Q: The target is a WXG100 family type VII secretion target from Bacteria, and the binder is a 76-residue minibinder.
Target sequence: MLSSVILFSAPRVGAAGRTGNAATPTSHRAERTDSMGLTLGLTPEEMRTLARQFTTKAGEVRAIEASITNLLEGTSWTGRRASEFRSAWNGPFRRSLAQLAEELDKNAGYINDVTTSTESALN
Starting binder, the first baseline: EEEEEEDEEEDREFPERLRKQLKELLSLLEEVAKLAKKAKKHIRKGSSSDLSRMSNSIEKNAANLKRIIKKFAKKE

Computed backbone of the complex, before any changes:
Amino acid sequence: MLSSVILFSAPRVGAAGRTGNAATPTSHRAERTDSMGLTLGLTPEEMRTLARQFTTKAGEVRAIEASITNLLEGTSWTGRRASEFRSAWNGPFRRSLAQLAEELDKNAGYINDVTTSTESALN
Amino acid sequence: EEEEEEDEEEDREFPERLRKQLKELLSLLEEVAKLAKKAKKHIRKGSSSDLSRMSNSIEKNAANLKRIIKKFAKKE
């Protein structure tokens, strides 16, 4: 809750000078046409396609991470190289992959939010 | 008929199945990096620092992961 309110309470729109009451941060400001995706000629459809690509990749990253983790658990591969890989995999590697998938999903969500806000402003 | 599996067991080559999975991961990371570059190209540089920063992080993470994975997938 507070996160959304924070976005609302800290608009860069110059709330310092005017209250911008009707200027709610995201929805109706989209008339600036320079929301994210439309700036480079991307249509809402192209924005949704881009967002879906991010979501798809996030799922693929999570799926292959799980597949490799399961493979390592079911394999009795041992030795110095195996120990090094298992240590890297179960520590920083999995964490980096999880962060990567999360970042991909966040990009998708942001793109979708902007696209939806733009379309809503055009009622 | 001489089965022998000795010293080299610990230092055995990467399991074939794991190597295939790592190759798939390498390919996926390449696609992720390209997607992040594509998104950056379409996103105004100053439109959102969070999105630009996350896209840069995605490219960097993907590149690092590819480099490390290549080391483990390499055979001697």
The effects on binding discussed here are plausible, but they and the structures are computed, not measured. The first variant is F14E plus R44I. In the baseline, the binder's Phe14, on helix 1, packs against the target's Trp77 and Phe85, while Arg44, in the loop between the helices, packs against the target's Thr39. What happens?

A: Predicted binding is about level with the baseline, which stays as it is. Glu14 keeps contact with the target's Trp77 but loses Phe85, and Ile44 only grazes Thr39. Both sites seem to sit where lost packing costs little, although a gain at one could hide a loss at the other.

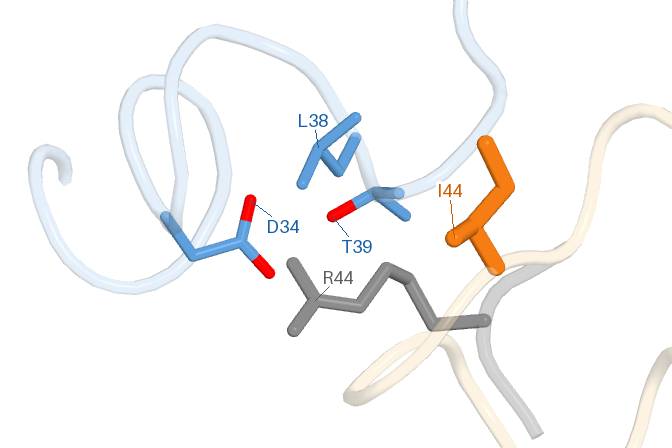
R44I in close-up, with the old side chain in gray, the new one in orange and the target's Asp34, Leu38 and Thr39 in blue. These views use one predicted model apiece and draw its polar contacts as dashes; the text follows the consensus of the predictions, so the two can differ.

Q: Next, Q21L plus S52F. Gln21, on helix 1, hydrogen-bonds to the target's Ser67 and packs on its Ile68. Ser52, on helix 2, has no steady contact with the target.

A: This variant scores above the baseline and replaces it. Leu21 gives up the hydrogen bond but now packs on the target's Ser67, Ile68 and Leu71. Phe52 still has no steady contact. A greasy side chain probably suits this largely greasy patch better than an amide, though the two substitutions were not tested apart.

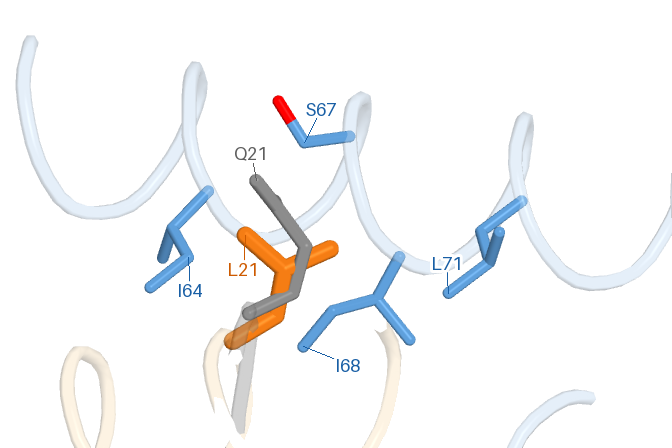
Q21L in close-up, with the target's Ile64, Ser67, Ile68 and Leu71.

Q: On that new baseline, take L35K plus G46L. Leu35, on helix 1, packs against the target's Gln53 and Phe54. Gly46, in the loop, touches nothing steadily.

A: The variant underperforms the baseline in silico and is dropped. Lys35 gains a hydrogen bond to the target's Gln53 and also packs on its Phe54 and Lys57, while Leu46 reaches the target's Met36 and Leu40. So more contacts do not mean stronger predicted binding. One likely cost is placing a positive charge beside the target's own Lys57.

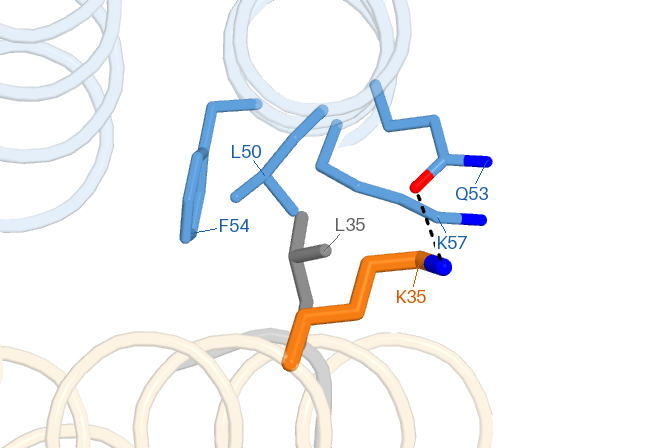
L35K in close-up, with the target's Leu50, Gln53, Phe54 and Lys57.

Q: What about A39Y plus K45M? Ala39, late in helix 1, packs on the target's Phe54, and Lys45, in the loop, just brushes Thr39.

A: Predicted binding is weaker, so the baseline stands. Tyr39 touches more of the target, namely Leu50, Phe54 and Ile111, while Met45 loses its slight contact. The contacts alone don't explain the drop; a bulky ring may be hard to fit where alanine sat.

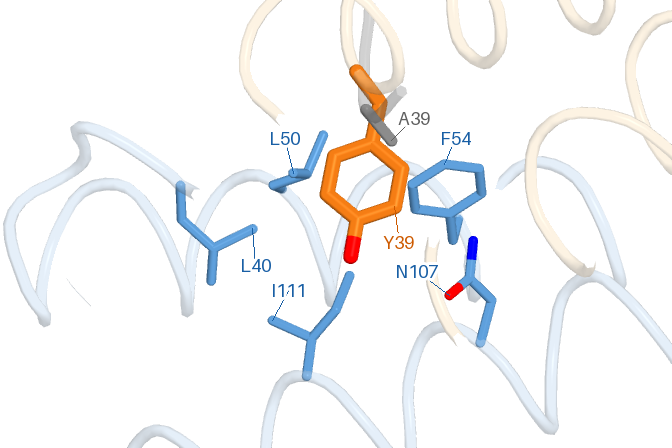
A39Y in close-up, with the target's Leu40, Leu50, Phe54, Asn107 and Ile111.

Q: Now two charged residues are trimmed together: E24A plus K74A. On helix 1, Glu24 lightly touches the target's Ile64. On helix 2, Lys74 lightly touches the target's Arg81.

A: The result is a near tie, and the baseline is kept. Ala24 still grazes Ile64, and Ala74 has no steady contact. Neither original side chain was doing much at the interface, which fits the lack of change.

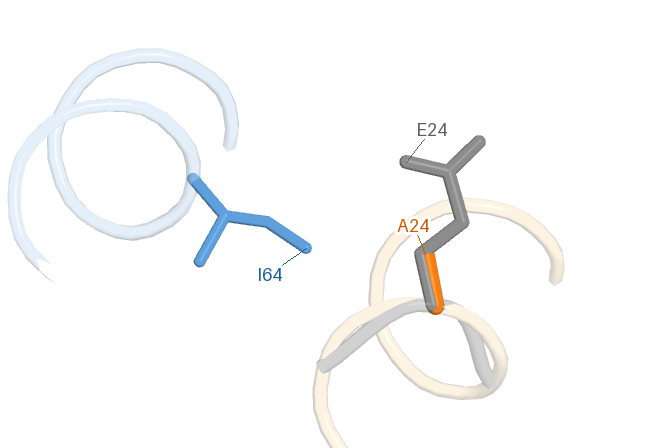
E24A in close-up, with the target's Ile64.

Q: Then V32W plus H42L, both on helix 1. Val32 packs on the target's Lys57, Leu100 and Leu104; His42 packs on its Leu40 and Leu42.

A: This variant falls far below the baseline and is rejected. Trp32 holds Lys57 and Leu100 and adds Val61, but loses Leu104. Leu42 keeps only the target's Leu42. Elsewhere, the binder's Ser48 gains contact with the target's Tyr110. The large indole is probably too big for the space valine fills, though H42L may contribute.

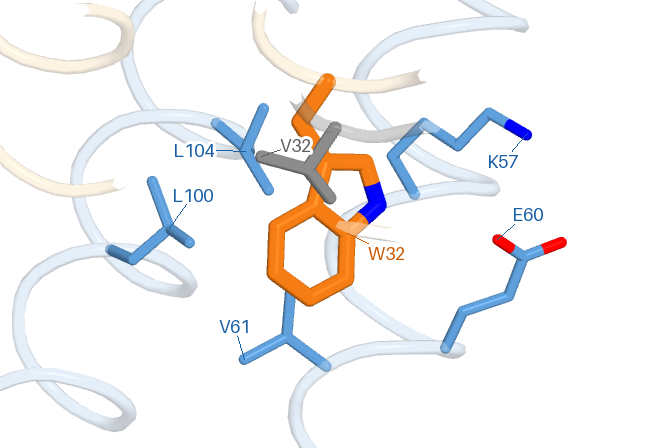
V32W in close-up, with the target's Lys57, Glu60, Val61, Leu100 and Leu104.

Q: How does R17E plus L65I fare? Arg17, on helix 1, packs on the target's Leu71. Leu65, on helix 2, packs on its Ser96 and Leu97.

A: It matches the baseline closely, so nothing is carried forward. Glu17 still packs on Leu71, and Ile65 holds Ser96 and Leu97 while adding the target's Phe93. Leucine and isoleucine are similar in size and greasiness, which may be why the swap passes quietly.

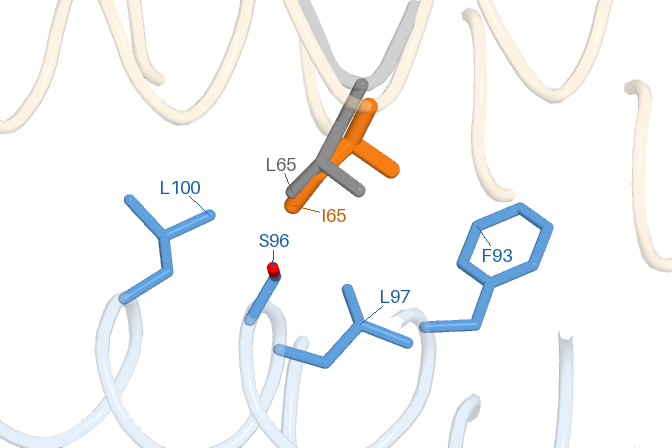
L65I in close-up, with the target's Phe93, Ser96, Leu97 and Leu100.

Q: Next is E2N plus S57K. Glu2, in the loose N-terminal stretch, has no steady contact. Ser57, on helix 2, hydrogen-bonds to the target's Glu103.

A: The variant outperforms the baseline in silico and becomes the new one. Lys57 of the binder packs on the target's Glu103 and forms a salt bridge with it; Asn2 still touches nothing steadily. The pairing of opposite charges is the likelier source of the gain, but no variant separates the two substitutions.

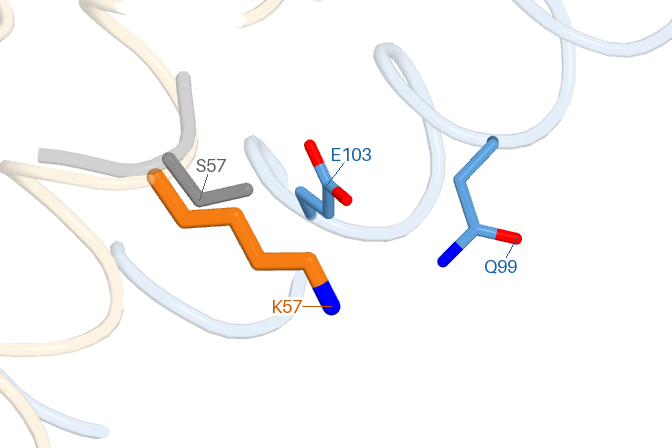
S57K in close-up, with the target's Gln99 and Glu103.

Q: With those two in place, consider H42Y plus D50N. His42, near the end of helix 1, packs on the target's Leu40 and Leu42. Asp50, at the start of helix 2, packs on its Tyr110.

A: There is no real change in predicted binding, and the baseline stays. Tyr42 keeps the target's Leu42 but loses Leu40, while Asn50 still packs on Tyr110. Asp50's negative charge therefore seems to matter little here, with the caution that the two were changed together.

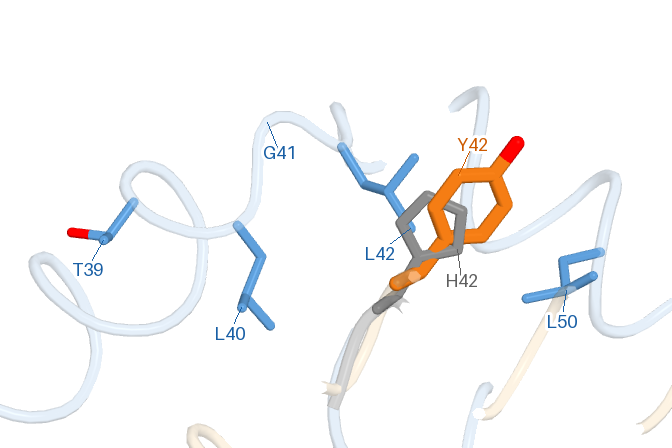
H42Y in close-up, with the target's Thr39, Leu40, Gly41, Leu42 and Leu50.

Q: And S47G plus L51Y? Ser47, in the loop, has no steady contact. Leu51, on helix 2, packs on the target's Leu40, Tyr110 and Ile111.

A: It scores below the baseline and goes no further. Tyr51 keeps Tyr110 and Ile111 but loses Leu40, and the binder's Met54 loses its contact with the target's Glu103. The lost packing may explain the drop, though glycine could also loosen the loop.

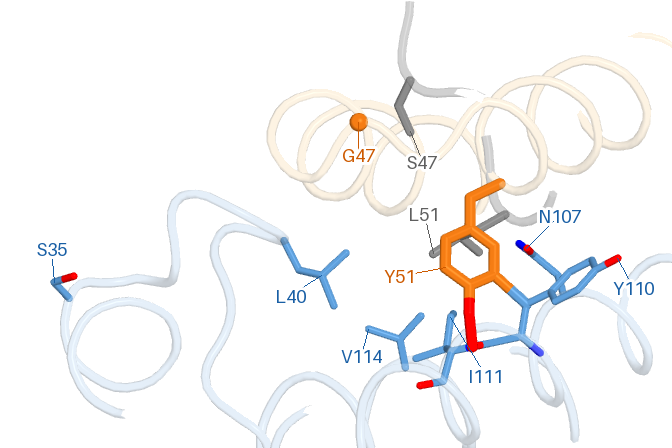
L51Y and S47G in close-up, with the target's Ser35, Leu40, Asn107, Tyr110, Ile111 and Val114.

Q: Consider R17Y plus M54F. Arg17 again packs on the target's Leu71. Met54, on helix 2, packs on the target's Glu103, Asn107 and Tyr110.

A: Predicted binding is weaker than the baseline's, so the variant is set aside. Tyr17 still packs on Leu71, but Phe54 does little more than graze Asn107. The rigid ring seems a poorer fit than flexible methionine, and that loss is the likelier cause.

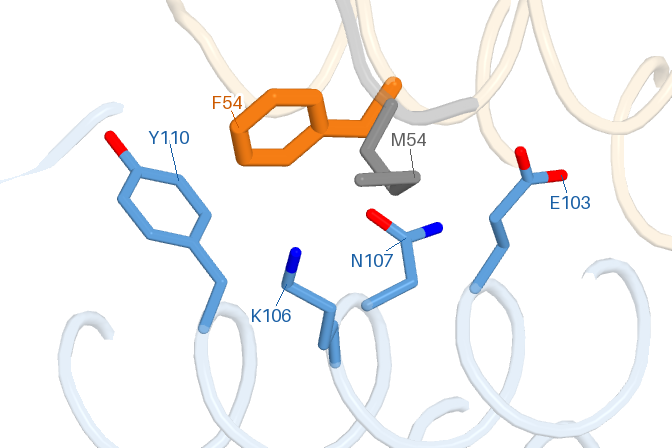
M54F in close-up, with the target's Glu103, Lys106, Asn107 and Tyr110.

Q: D11S plus L28Q changes two more helix 1 positions. Asp11 packs on the target's Gly79, and its side chain hydrogen-bonds to the backbone of Arg81. Leu28 packs on the target's Lys57, Glu60 and Val61.

A: The variant ranks alongside the baseline, which is retained. Ser11 only brushes the target's Trp77. Gln28 hydrogen-bonds to Lys57 and packs on Glu60, but loses Val61. With charged residues close by, a polar side chain at position 28 may be nearly as acceptable as a greasy one.

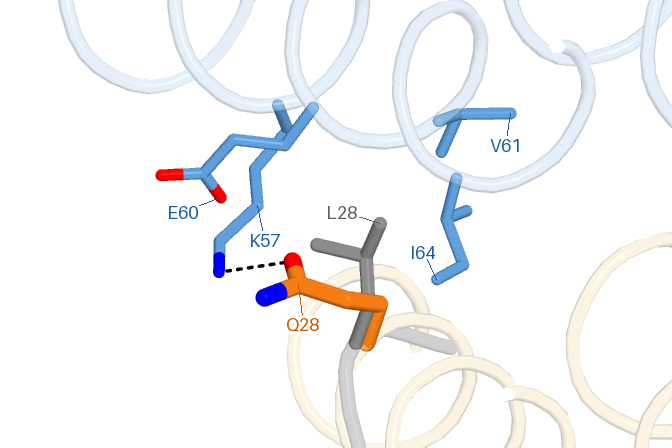
L28Q in close-up, with the target's Lys57, Glu60, Val61 and Ile64.

Q: What does E13R plus A39P do? Glu13 barely meets the target's Trp77, and Ala39 packs on its Phe54.

A: Predicted binding holds steady, and the baseline remains. Arg13 has no steady contact, while Pro39 packs on the target's Leu50 and Phe54. Proline is compact enough to fit here, but it often disturbs helices, so this tie deserves caution.

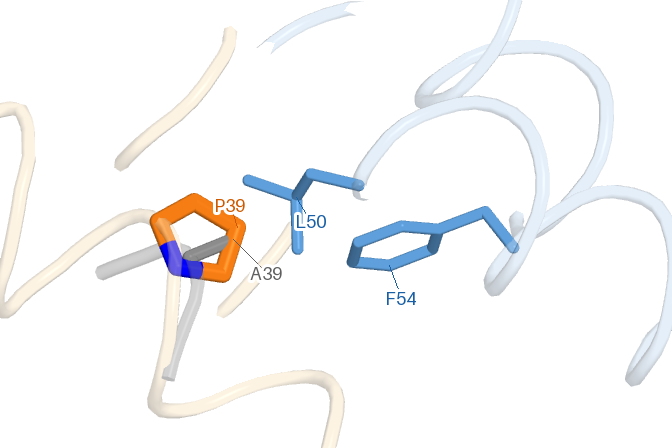
A39P in close-up, with the target's Leu50 and Phe54.

Q: Now S55N plus E76L. Ser55, on helix 2, hydrogen-bonds to the target's Asn107. Glu76, at the very C-terminus, has no steady contact.

A: This one scores above the baseline and takes its place. Asn55 keeps the hydrogen bond to Asn107, and Leu76 now packs on the target's Trp77. The binder's Phe14 also gains Leu71, Leu72 and Thr75, while several smaller contacts disappear. New greasy packing on Trp77 is a plausible reason, but the two substitutions cannot be credited separately.

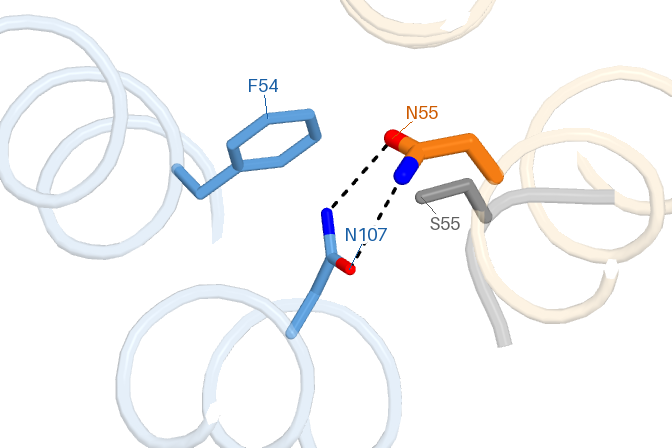
S55N in close-up, with the target's Phe54 and Asn107.

Q: From that baseline, R17A plus N61D. Arg17 packs on the target's Leu71, and Asn61, on helix 2, hydrogen-bonds to its Glu103.

A: The two designs come out about equal, so the baseline is unchanged. Ala17 still packs on Leu71. Asp61 loses the hydrogen bond and sits near Glu103, a like charge that would be expected to hurt. The contacts don't show what offsets it.

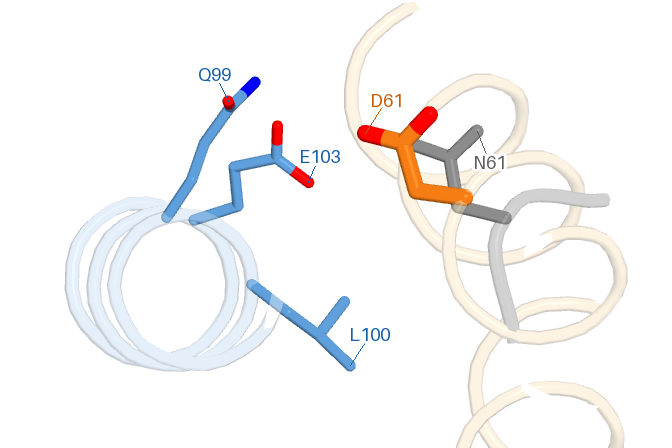
N61D in close-up, with the target's Gln99, Leu100 and Glu103.

Q: L28V plus L51F is next. Leu28 packs on the target's Glu60 and Val61; Leu51 packs on its Tyr110 and Ile111.

A: Predicted binding barely moves, and the baseline is kept. Val28 packs on Glu60 and Ile64, while Phe51 keeps Tyr110 but loses Ile111. Both new side chains remain greasy, which may be enough to preserve the balance.

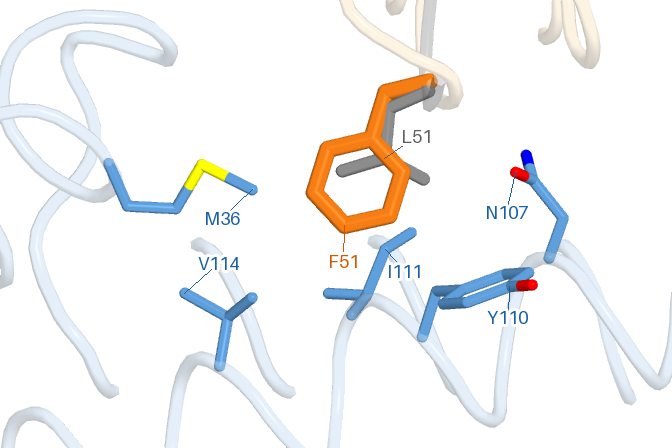
L51F in close-up, with the old binder laid onto the new pose and the target's Met36, Asn107, Tyr110, Ile111 and Val114.

Q: And L18I plus L25H, both on helix 1? Leu18 packs on the target's Leu71, Trp77 and Phe85. Leu25 packs on its Ile64, Trp89 and Leu97.

A: The variant underperforms the baseline in silico and is not adopted. Ile18 loses Leu71. His25 gains Val61 but loses Trp89. Putting a polar ring among greasy target residues is a likely cost, though L18I may share the blame.

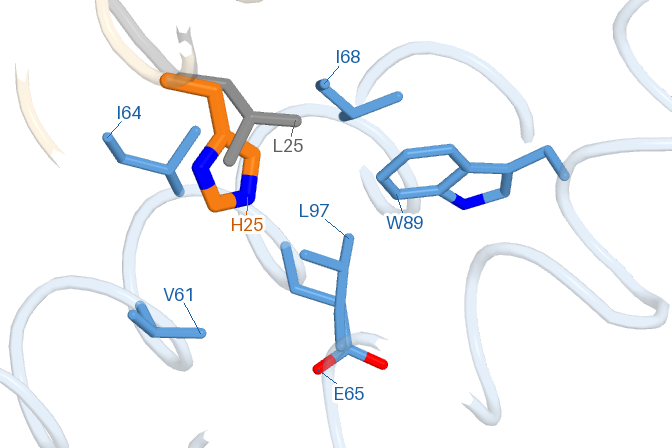
L25H in close-up, with the target's Val61, Ile64, Glu65, Ile68, Trp89 and Leu97.

Q: Which design is best overall?

A: It is the baseline carrying Q21L, S52F, E2N, S57K, S55N and E76L, and its predicted binding is far stronger than the starting design's.
Best design: ENEEEEDEEEDREFPERLRKLLKELLSLLEEVAKLAKKAKKHIRKGSSSDLFRMNNKIEKNAANLKRIIKKFAKKL

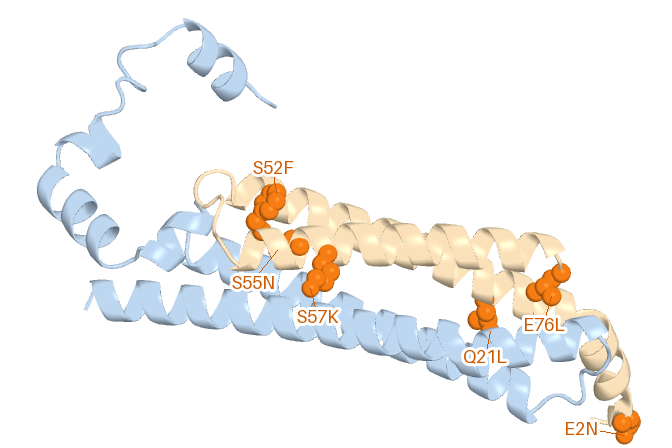
The whole final complex, with the target in pale blue, the binder in pale orange and the side chains that differ from the start as orange spheres.

Q: So what does this target want from a binder?

A: The predictions favor two helices with a greasy core. On helix 1, Leu18, Leu21, Leu25, Val32 and Leu35 of the binder face a mostly greasy groove on the target. Leucine at 21 looks useful, while the variants with histidine at 25 or lysine at 35 score lower. Space matters too: position 39 accepts alanine or proline but fares worse in the variant with tyrosine, and tryptophan at 32 comes with the largest loss.

On helix 2, a positive side chain at 57 suits the target's Glu103, and a small polar one at 55 can hold its Asn107. Methionine looks better than phenylalanine at 54. Position 51 favors greasy side chains: leucine and phenylalanine rank alike, while the tyrosine variant falls behind. At the C-terminus, leucine at 76 can cover the target's Trp77.

Positions 17, 24 and 28 look more forgiving. What the predictions disfavor is polar or charged groups in the greasy core, and bulk where space is tight. Since the substitutions came in pairs, each of these lessons is a lead, not a proof.